Interviewer: How does an antibody grip a helical surface where small, greasy side chains lie among charged and polar ones? Our target is the PTS system sucrose-specific IIC component from Erwiniaceae, possibly just one domain of it.

The target sequence: MEHQRLATAVLAALGGADNLATLRYCASRVRIRLHDSAQLDRQLIEQQPSVRALLEVTVAPQLTELQLVMGPGQARPLYQALVELVGKK

The starting Fv, numbered sequentially along each chain: VH: QVQLQQPGAELVKPGASVKLSCKASGYISPFDFMHWVKQRPGRGLEWIGRIFPYLGEAAYNEKFKSKATLTVDKPSSTAYMALSSLTSADSAVYYCAREIISRGNKNIYWGQGTTLTVSS VL: QAVVTQESALTTSPGETVTLTCRSSTGAVTNGHNTNWVQEKPDHLFTGLIGGTSNRLPGVPARFSGSLIGDKAALTITGGQTEDEAIYFCALIYNGALVFGGGTKLTVL

A model of the two together, with the target as the first chain:
């Protein structure tokens, strides 16, 4: 429930499911690539207490990845909630 | 499609506060945003702020941060903007505008506006 | 800090095609800015025309179209009508905010 509320806010801030190019996670981060970064509402994500930081990381020339830094054990539940929301129509 | 209902006019005295309402009906989604916009003659349109109704979390234009407070009542699908310490500079038409995502596009639907008059 | 610029006024005639533009100080306008066009008629009657750069909103006449032309967003009215005399604002959705142009007064003579 709390991860669903957070995932809904994150997805809204990213410009919706159609703007998501890739969605991954690692131990402490949810890693996101957008089709169009202009749609990002940074403040909505940064207002979420569970998100410790929102980083823009250059992972290759001309390729920027958004990374949501999560608390211990919190990256996977957020990732799973996002996958579930993206799979709904 | 969404429809937004605003009262047509409000008359208030300087120094008072007012709470303007915007009731949404029709299509509504948890991914929507509600924006508030000020229009004065000769000054164009000014973005006041937006609220994310799903969580009730707001962001503001810095110019309006000490003037406006945005809230929502989720059961009634009604957004509110409270304006404080009113002066004649606050006399304007105030619109609510709902941002809706449809097929990857962000589409804005407008209320009909509330004319606020701040007069002695 | 983006400044959005529109023509202050344009004149057209019934049946003619006119194009209004919307430029951003921060660079090219892209589909990601989701340009919206809104029509204002007397007495402060706002009607949304275009969202998402080119998406005609429900009930909007087919003569209105949105596009990107070069670095600008554009609203094209093909075969303008006398009732199209109005003020037209563009809005970019930018970092969660709406950034408005100054409005174009379209006169139809």
């Amino acid at each position: 429930m709390e991860h669903q509320r957070l995932a809904t806010a994150v997805l809204a801030a990213l410009g919706g499911a159609d703007n998501l190019a890739t969605l991954r996670y690692c131990a402490s981060r949810v890693r996101i690539r957008l089709h169009d970064s202009a749609q990002l509402d940074r403040q909505l994500i940064e207002q979420q207490p569970s998100v410790r930081a929102l980083l823009e990381v250059t992972v290759a020339p001309q390729l920027t990845e958004l990374q949501l830094v999560m608390g211990p054990g919190q990256a996977r539940p957020l990732y799973q909630a996002l996958v579930e929301l993206v799979g709904k129509k | 499609q969404v429809q937004l209902q605003q009262p047509g006019a409000e008359l208030v005295k300087p120094g008072a506060s007012v709470k303007l309402s915007c009731k949404a009906s029709g299509y509504i989604s948890p991914f929507d945003f509600m924006h508030w916009v000020k229009q004065r003659p000769g000054r164009g349109l000014e973005w006041i702020g937006r609220i994310f109704p799903y969580l009730g979390e707001a962001a503001y234009n810095e110019k309006f941060k000490s003037k406006a407070t945005l809230t929502v009542d989720k059961p009634s699908s009604t957004a509110y903007m409270a304006l404080s310490s009113l002066t004649s500079a606050d006399s304007a038409v105030y619109y609510c505008a709902r941002e809706i995502i449809s097929r990857g596009n962000k589409n804005i639907y407008w209320g009909q506006g509330t004319t606020l008059t701040v007069s002695s | 800090q983006a400044v959005v610029t529109q023509e202050s006024a344009l004149t057209t005639s019934p049946g003619e095609t006119v194009t209004l533009t919307c430029r951003s100080s921060t660079g090219a306008v892209t589909n990601g800015h989701n340009t919206n066009w809104v029509q204002e008629k007397p007495d402060h009657l706002f009607t949304g025309l275009i969202g998402g750069t080119s998406n005609r909103l429900p009930g909007v006449p087919a003569r209105f179209s949105g596009s990107l032309i070069g670095d600008k967003a554009a609203l094209t009215i093909t075969g303008g009508q006398t009732e199209d005399e109005a003020i037209y604002f563009c809005a970019l959705i930018y970092n969660g905010a709406l950034v408005f142009g100054g409005g174009t007064k379209l006169t139809v003579l």

Designer: It must cover the nonpolar surface while accommodating the charges. All structures and binding effects here are computed, not measured. Each round is compared with the best so far, the working design. Residues marked VH or VL are the antibody's; the others are the target's.

Interviewer: What does VL G32D do to predicted binding?

Designer: It weakens it greatly, so the starting design stays. VL Gly32, in CDR-L1, hydrogen-bonds through its backbone to Asp36. The variant has no reliable pose, but a carboxylate placed beside Asp36 would plausibly be repelled.

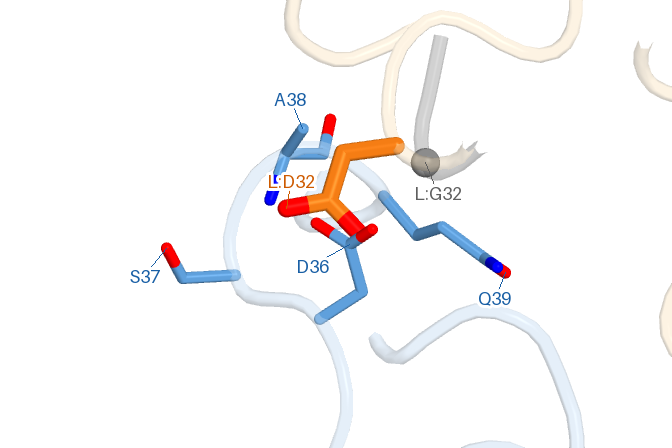
VL G32D laid onto the earlier pose near Asp36 to Gln39, with the old side chain gray, the new orange and target residues blue. In every panel, a dashed line is a polar contact in that particular model; a bond that most other predictions lack is treated as absent in the text.

Interviewer: Is VH R50T/VL N95Y a poorer binder in the model?

Designer: Yes, far poorer, and it is dropped. VH Arg50, in CDR-H2, forms a salt bridge with Asp41, and VL Asn95, in CDR-L3, hydrogen-bonds to the Arg42 backbone. Threonine lacks the charge and tyrosine adds bulk, but the pose is uncertain and neither can be blamed alone.

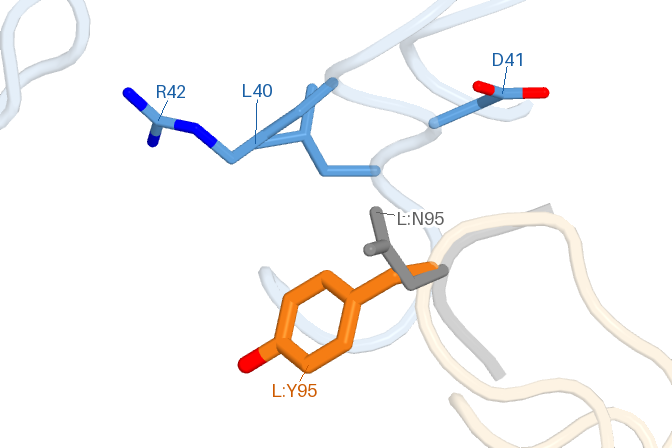
VL N95Y laid onto the earlier pose, beside Leu40, Asp41 and Arg42.

Interviewer: Would you expect VH F52S/I101P to help engagement?

Designer: No, it should hinder it badly, so it is discarded. VH Phe52, in CDR-H2, covers Ala9, Ala12 and Leu44, while VH Ile101, in CDR-H3, grazes Gly15 and Gly16. Neither replacement keeps a steady contact. Uncovering that nonpolar patch is probably costly, though proline could also distort its loop.

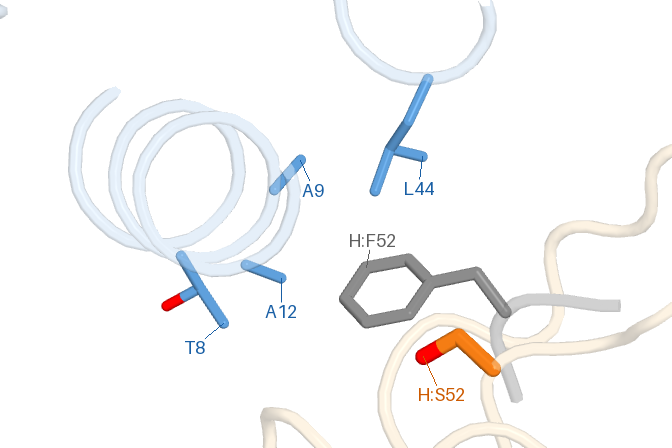
VH F52S with Thr8, Ala9, Ala12 and Leu44.

Interviewer: Is VH R50N/G104S predicted to be an improvement?

Designer: No, it is roughly equal and isn't kept. The Asp41 salt bridge disappears, as does the backbone hydrogen bond from VH Gly104, in CDR-H3, to Asp18. Neither new residue holds the target steadily. The pose changes, however, so those bonds may still matter in the original arrangement.

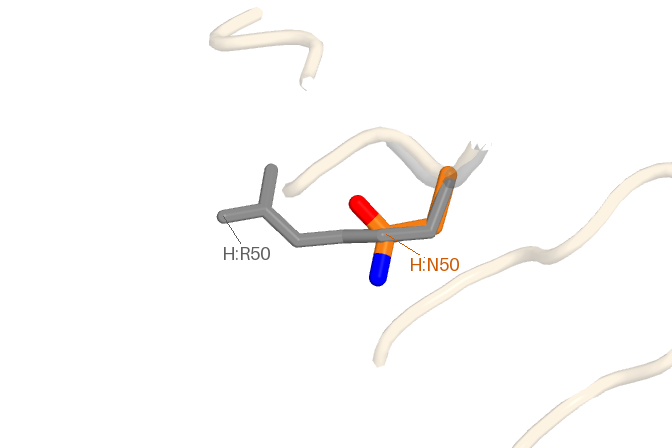
VH R50N with the old binder laid onto the new pose, and no target residue close enough to draw.

Interviewer: Is modelled binding preserved with VH Y54K?

Designer: No, it is sharply reduced, so the tyrosine stays. VH Tyr54, in CDR-H2, rests against Arg5 and Thr8. Lysine gives no dependable pose; I infer that a positive charge is unwelcome so near Arg5.

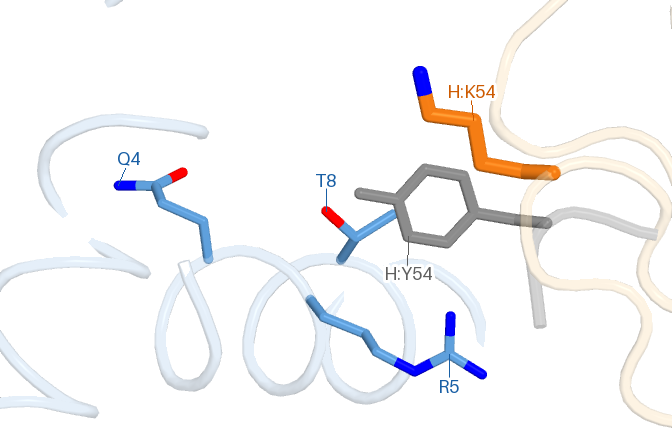
VH Y54K near Gln4, Arg5 and Thr8.

Interviewer: Does VL G96A tend to improve or spoil predicted binding?

Designer: It improves it, and joins the working design. VL Gly96, in CDR-L3, only skims Leu40 and Asp41, whereas alanine packs against Asp41. Its methyl probably fills a small gap and may steady the loop. VH Pro30 also gains contact with Thr8, although VL Asn95 loses its bond to Arg42.

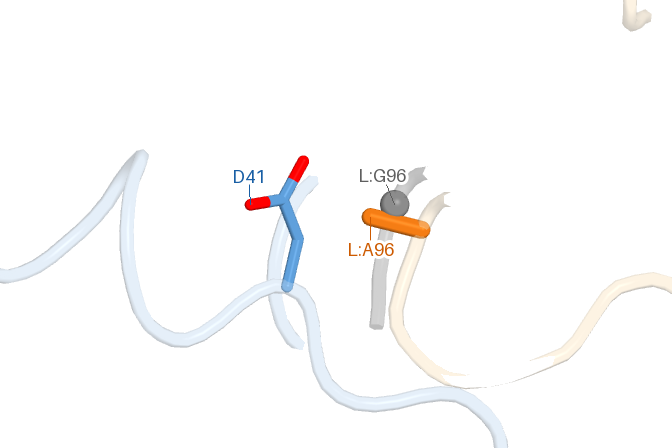
VL G96A beside Asp41.

Interviewer: What does VH E57M do in the model?

Designer: It strengthens binding and is carried forward. In the working design, VH Glu57 of CDR-H2 lies against Gln47. Methionine reaches Leu44 and Gln48 too. A flexible, uncharged chain likely suits the leucine and the glutamines' methylene groups better than a carboxylate does.

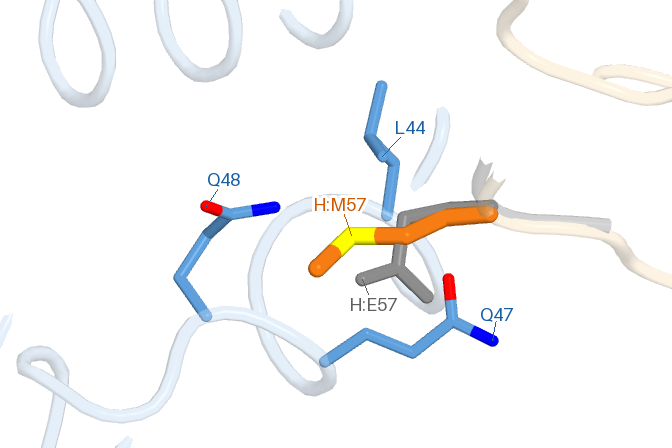
VH E57M with Leu44, Gln47 and Gln48.

Interviewer: Is VH P30G predicted to be a poorer binder?

Designer: Yes, so the proline remains. VH Pro30, in CDR-H1, sits against Thr8, while glycine merely brushes Thr8 and Ala12. CDR-H3 trades contacts, with VH Ile101 settling onto Ala12 and Gly15, but that apparently cannot offset the lost packing and perhaps a floppier loop.

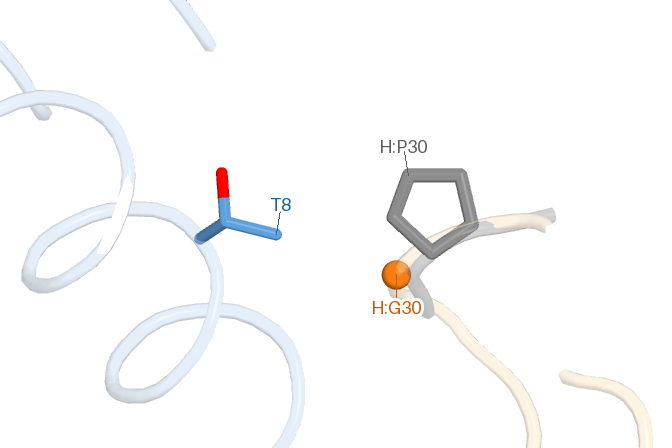
VH P30G beside Thr8.

Interviewer: Would you expect VH F52M to help?

Designer: No, it should hinder engagement severely, and is left out. Methionine keeps Leu44 but gives up Ala9 and Ala12. VH Leu55 picks up Ala9, yet VH Tyr54 loses Arg5 and VH Met57 loses Gln47. Greasiness alone seems insufficient: a broad, flat ring probably fits better over those small alanines.

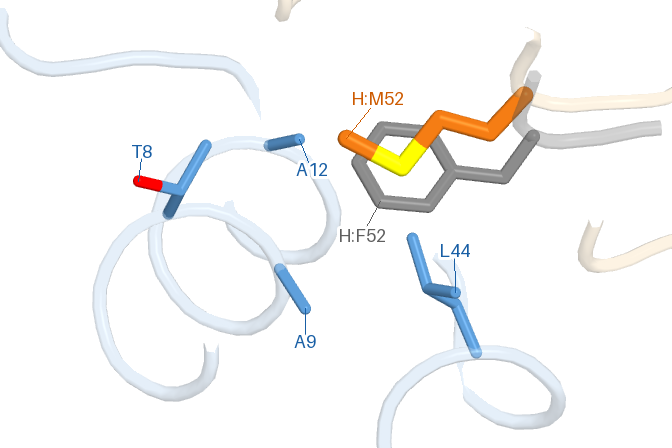
VH F52M with Thr8, Ala9, Ala12 and Leu44.

Interviewer: Is VH A59V a computed improvement?

Designer: No, it is a large step backward, so alanine stays. VH Ala59, in CDR-H2, hardly reaches Gln43, and valine packs against it. But VH Lys106 loses Gly15, VL Ala96 loses Asp41, and VL Asn95 loses the backbone hydrogen bond it now makes with Ala38. The branched side chain may wedge the partners apart.

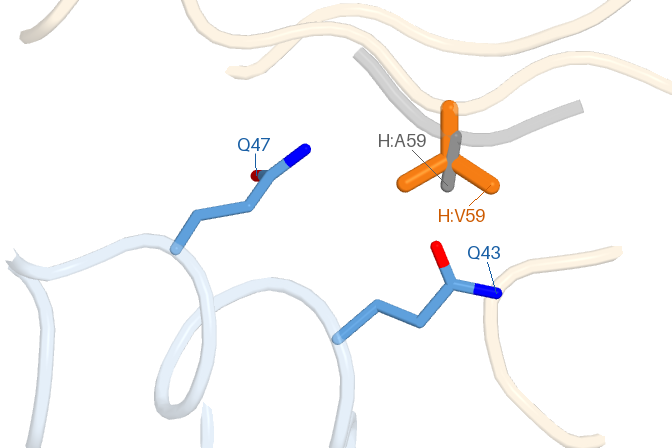
VH A59V near Gln43 and Gln47.

Interviewer: Is predicted binding preserved with VH I101L/VL N95L?

Designer: Preserved and improved, so both enter the working design. VH Leu101 grazes Gly15 and Gly16 just as isoleucine does. VL Leu95 keeps the backbone bond with Ala38 and adds packing against that residue. This nonpolar contact is the visible gain, but the two mutations arrive together, so neither gets sole credit.

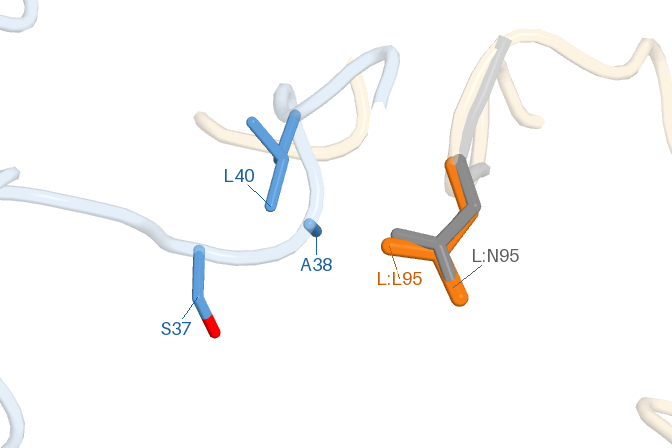
VL N95L with Ser37, Ala38 and Leu40.

Interviewer: Does VH M57L improve or spoil modelled binding?

Designer: It seems to do neither, and methionine stays. Leucine holds Leu44 and Gln47 but lets go of Gln48. That suggests covering Leu44 matters more than reaching Gln48.

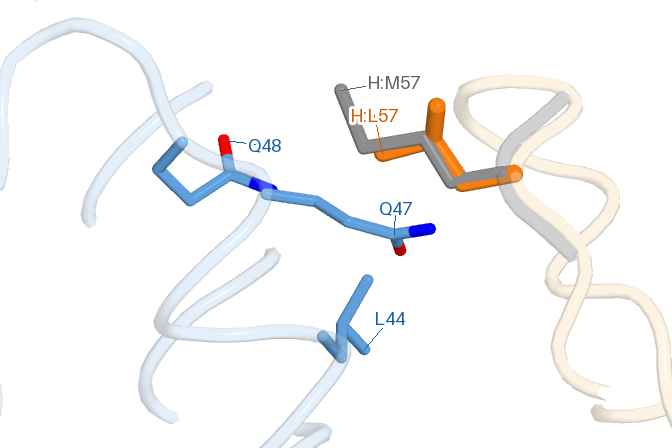
VH M57L with Leu44, Gln47 and Gln48.

Interviewer: What does VH R50Y/VL G32S do to predicted binding?

Designer: It weakens it drastically, and neither is kept. Tyrosine cannot reproduce the salt bridge with Asp41. Serine adds a side chain where VL Gly32 now lightly touches Asp36, Ala38 and Gln39. Lost charge pairing or crowding could be responsible, but with no trustworthy pose I cannot separate them.

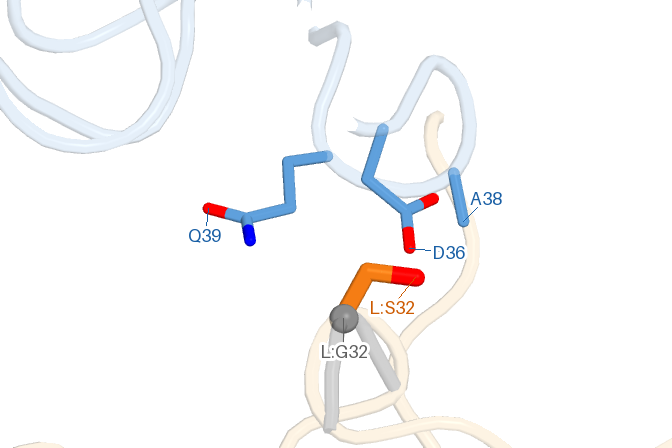
VL G32S laid onto the earlier pose, near Asp36, Ala38 and Gln39.

Interviewer: Is VH A58S a poorer binder in the model?

Designer: No, an equivalent one, so the working design stands. This CDR-H2 position hydrogen-bonds to Gln47 through its backbone, which serine does equally well. VH Leu55 gains contact with Arg5, and framework VH Lys74 no longer lies near Arg5's like charge, without any net benefit.

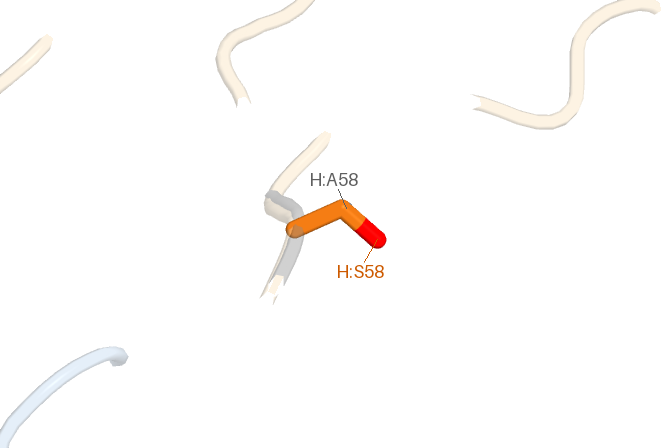
VH A58S, with no target residue close enough to draw.

Interviewer: Would you expect VH Y54L to help engagement?

Designer: No, it looks unaffected, and tyrosine is retained. Leucine keeps Thr8 and loses Arg5. Taken with the lysine result, this suggests the position needs uncharged bulk against Thr8 more than it needs a ring.

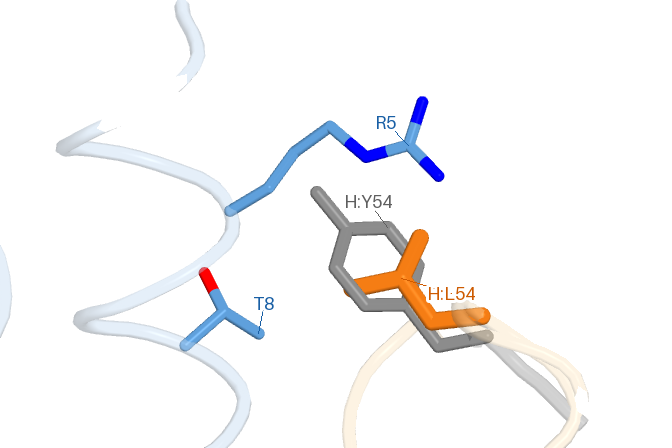
VH Y54L near Arg5 and Thr8.

Interviewer: Is VH M57F/E99G predicted to be an improvement?

Designer: No, it is a step backward and is dropped. Phenylalanine touches Leu44, Gln47 and Gln48 as methionine does, and VH position 99, in CDR-H3, has no steady target contact either way. VH Lys74 is again clear of Arg5. The contacts don't explain the decline, and either mutation could cause it.

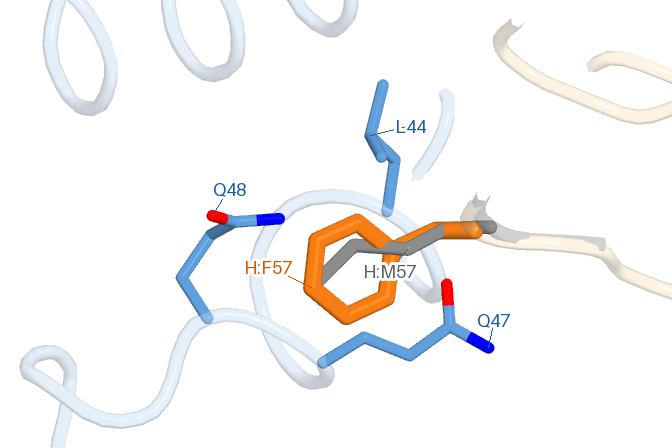
VH M57F with Leu44, Gln47 and Gln48.

Interviewer: Which design comes out best overall?

Designer: The one carrying VH E57M/I101L and VL N95L/G96A. It is predicted to bind far better than the start, with a confidently modelled interface.

Its sequence: VH: QVQLQQPGAELVKPGASVKLSCKASGYISPFDFMHWVKQRPGRGLEWIGRIFPYLGMAAYNEKFKSKATLTVDKPSSTAYMALSSLTSADSAVYYCAREILSRGNKNIYWGQGTTLTVSS VL: QAVVTQESALTTSPGETVTLTCRSSTGAVTNGHNTNWVQEKPDHLFTGLIGGTSNRLPGVPARFSGSLIGDKAALTITGGQTEDEAIYFCALIYLAALVFGGGTKLTVL

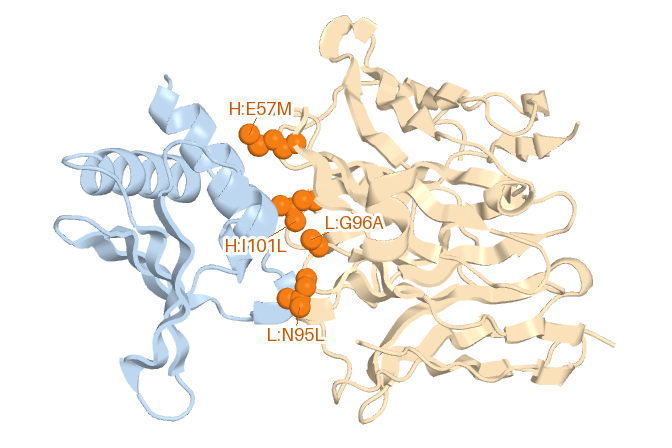
The whole final complex, target pale blue and binder pale orange, with side chains that differ from the start as orange spheres.

Interviewer: So what does this target want from a binder?

Designer: The predictions favor an aromatic core, with VH Phe31, Phe33 and Phe52 together covering Thr8, Ala9, Leu11, Ala12 and Leu44, though only Phe52 is varied here. Around it they favor proline at VH 30, tyrosine or leucine at VH 54, and methionine or leucine at VH 57. VH 58 bonds through its backbone and accepts alanine or serine. In this pose, VH Arg50 pairs with Asp41.

On the light chain, they favor alanine at VL 96 against Asp41 and, with VH Leu101 present, leucine at VL 95, which joins VL Tyr94 on Ala38. VL Thr30 hydrogen-bonds to Asp36.

They argue against acid at VL 32 near Asp36, lysine at VH 54 near Arg5, removing the ring at VH 52, and branching at VH 59, where one added contact comes at the cost of others across the interface.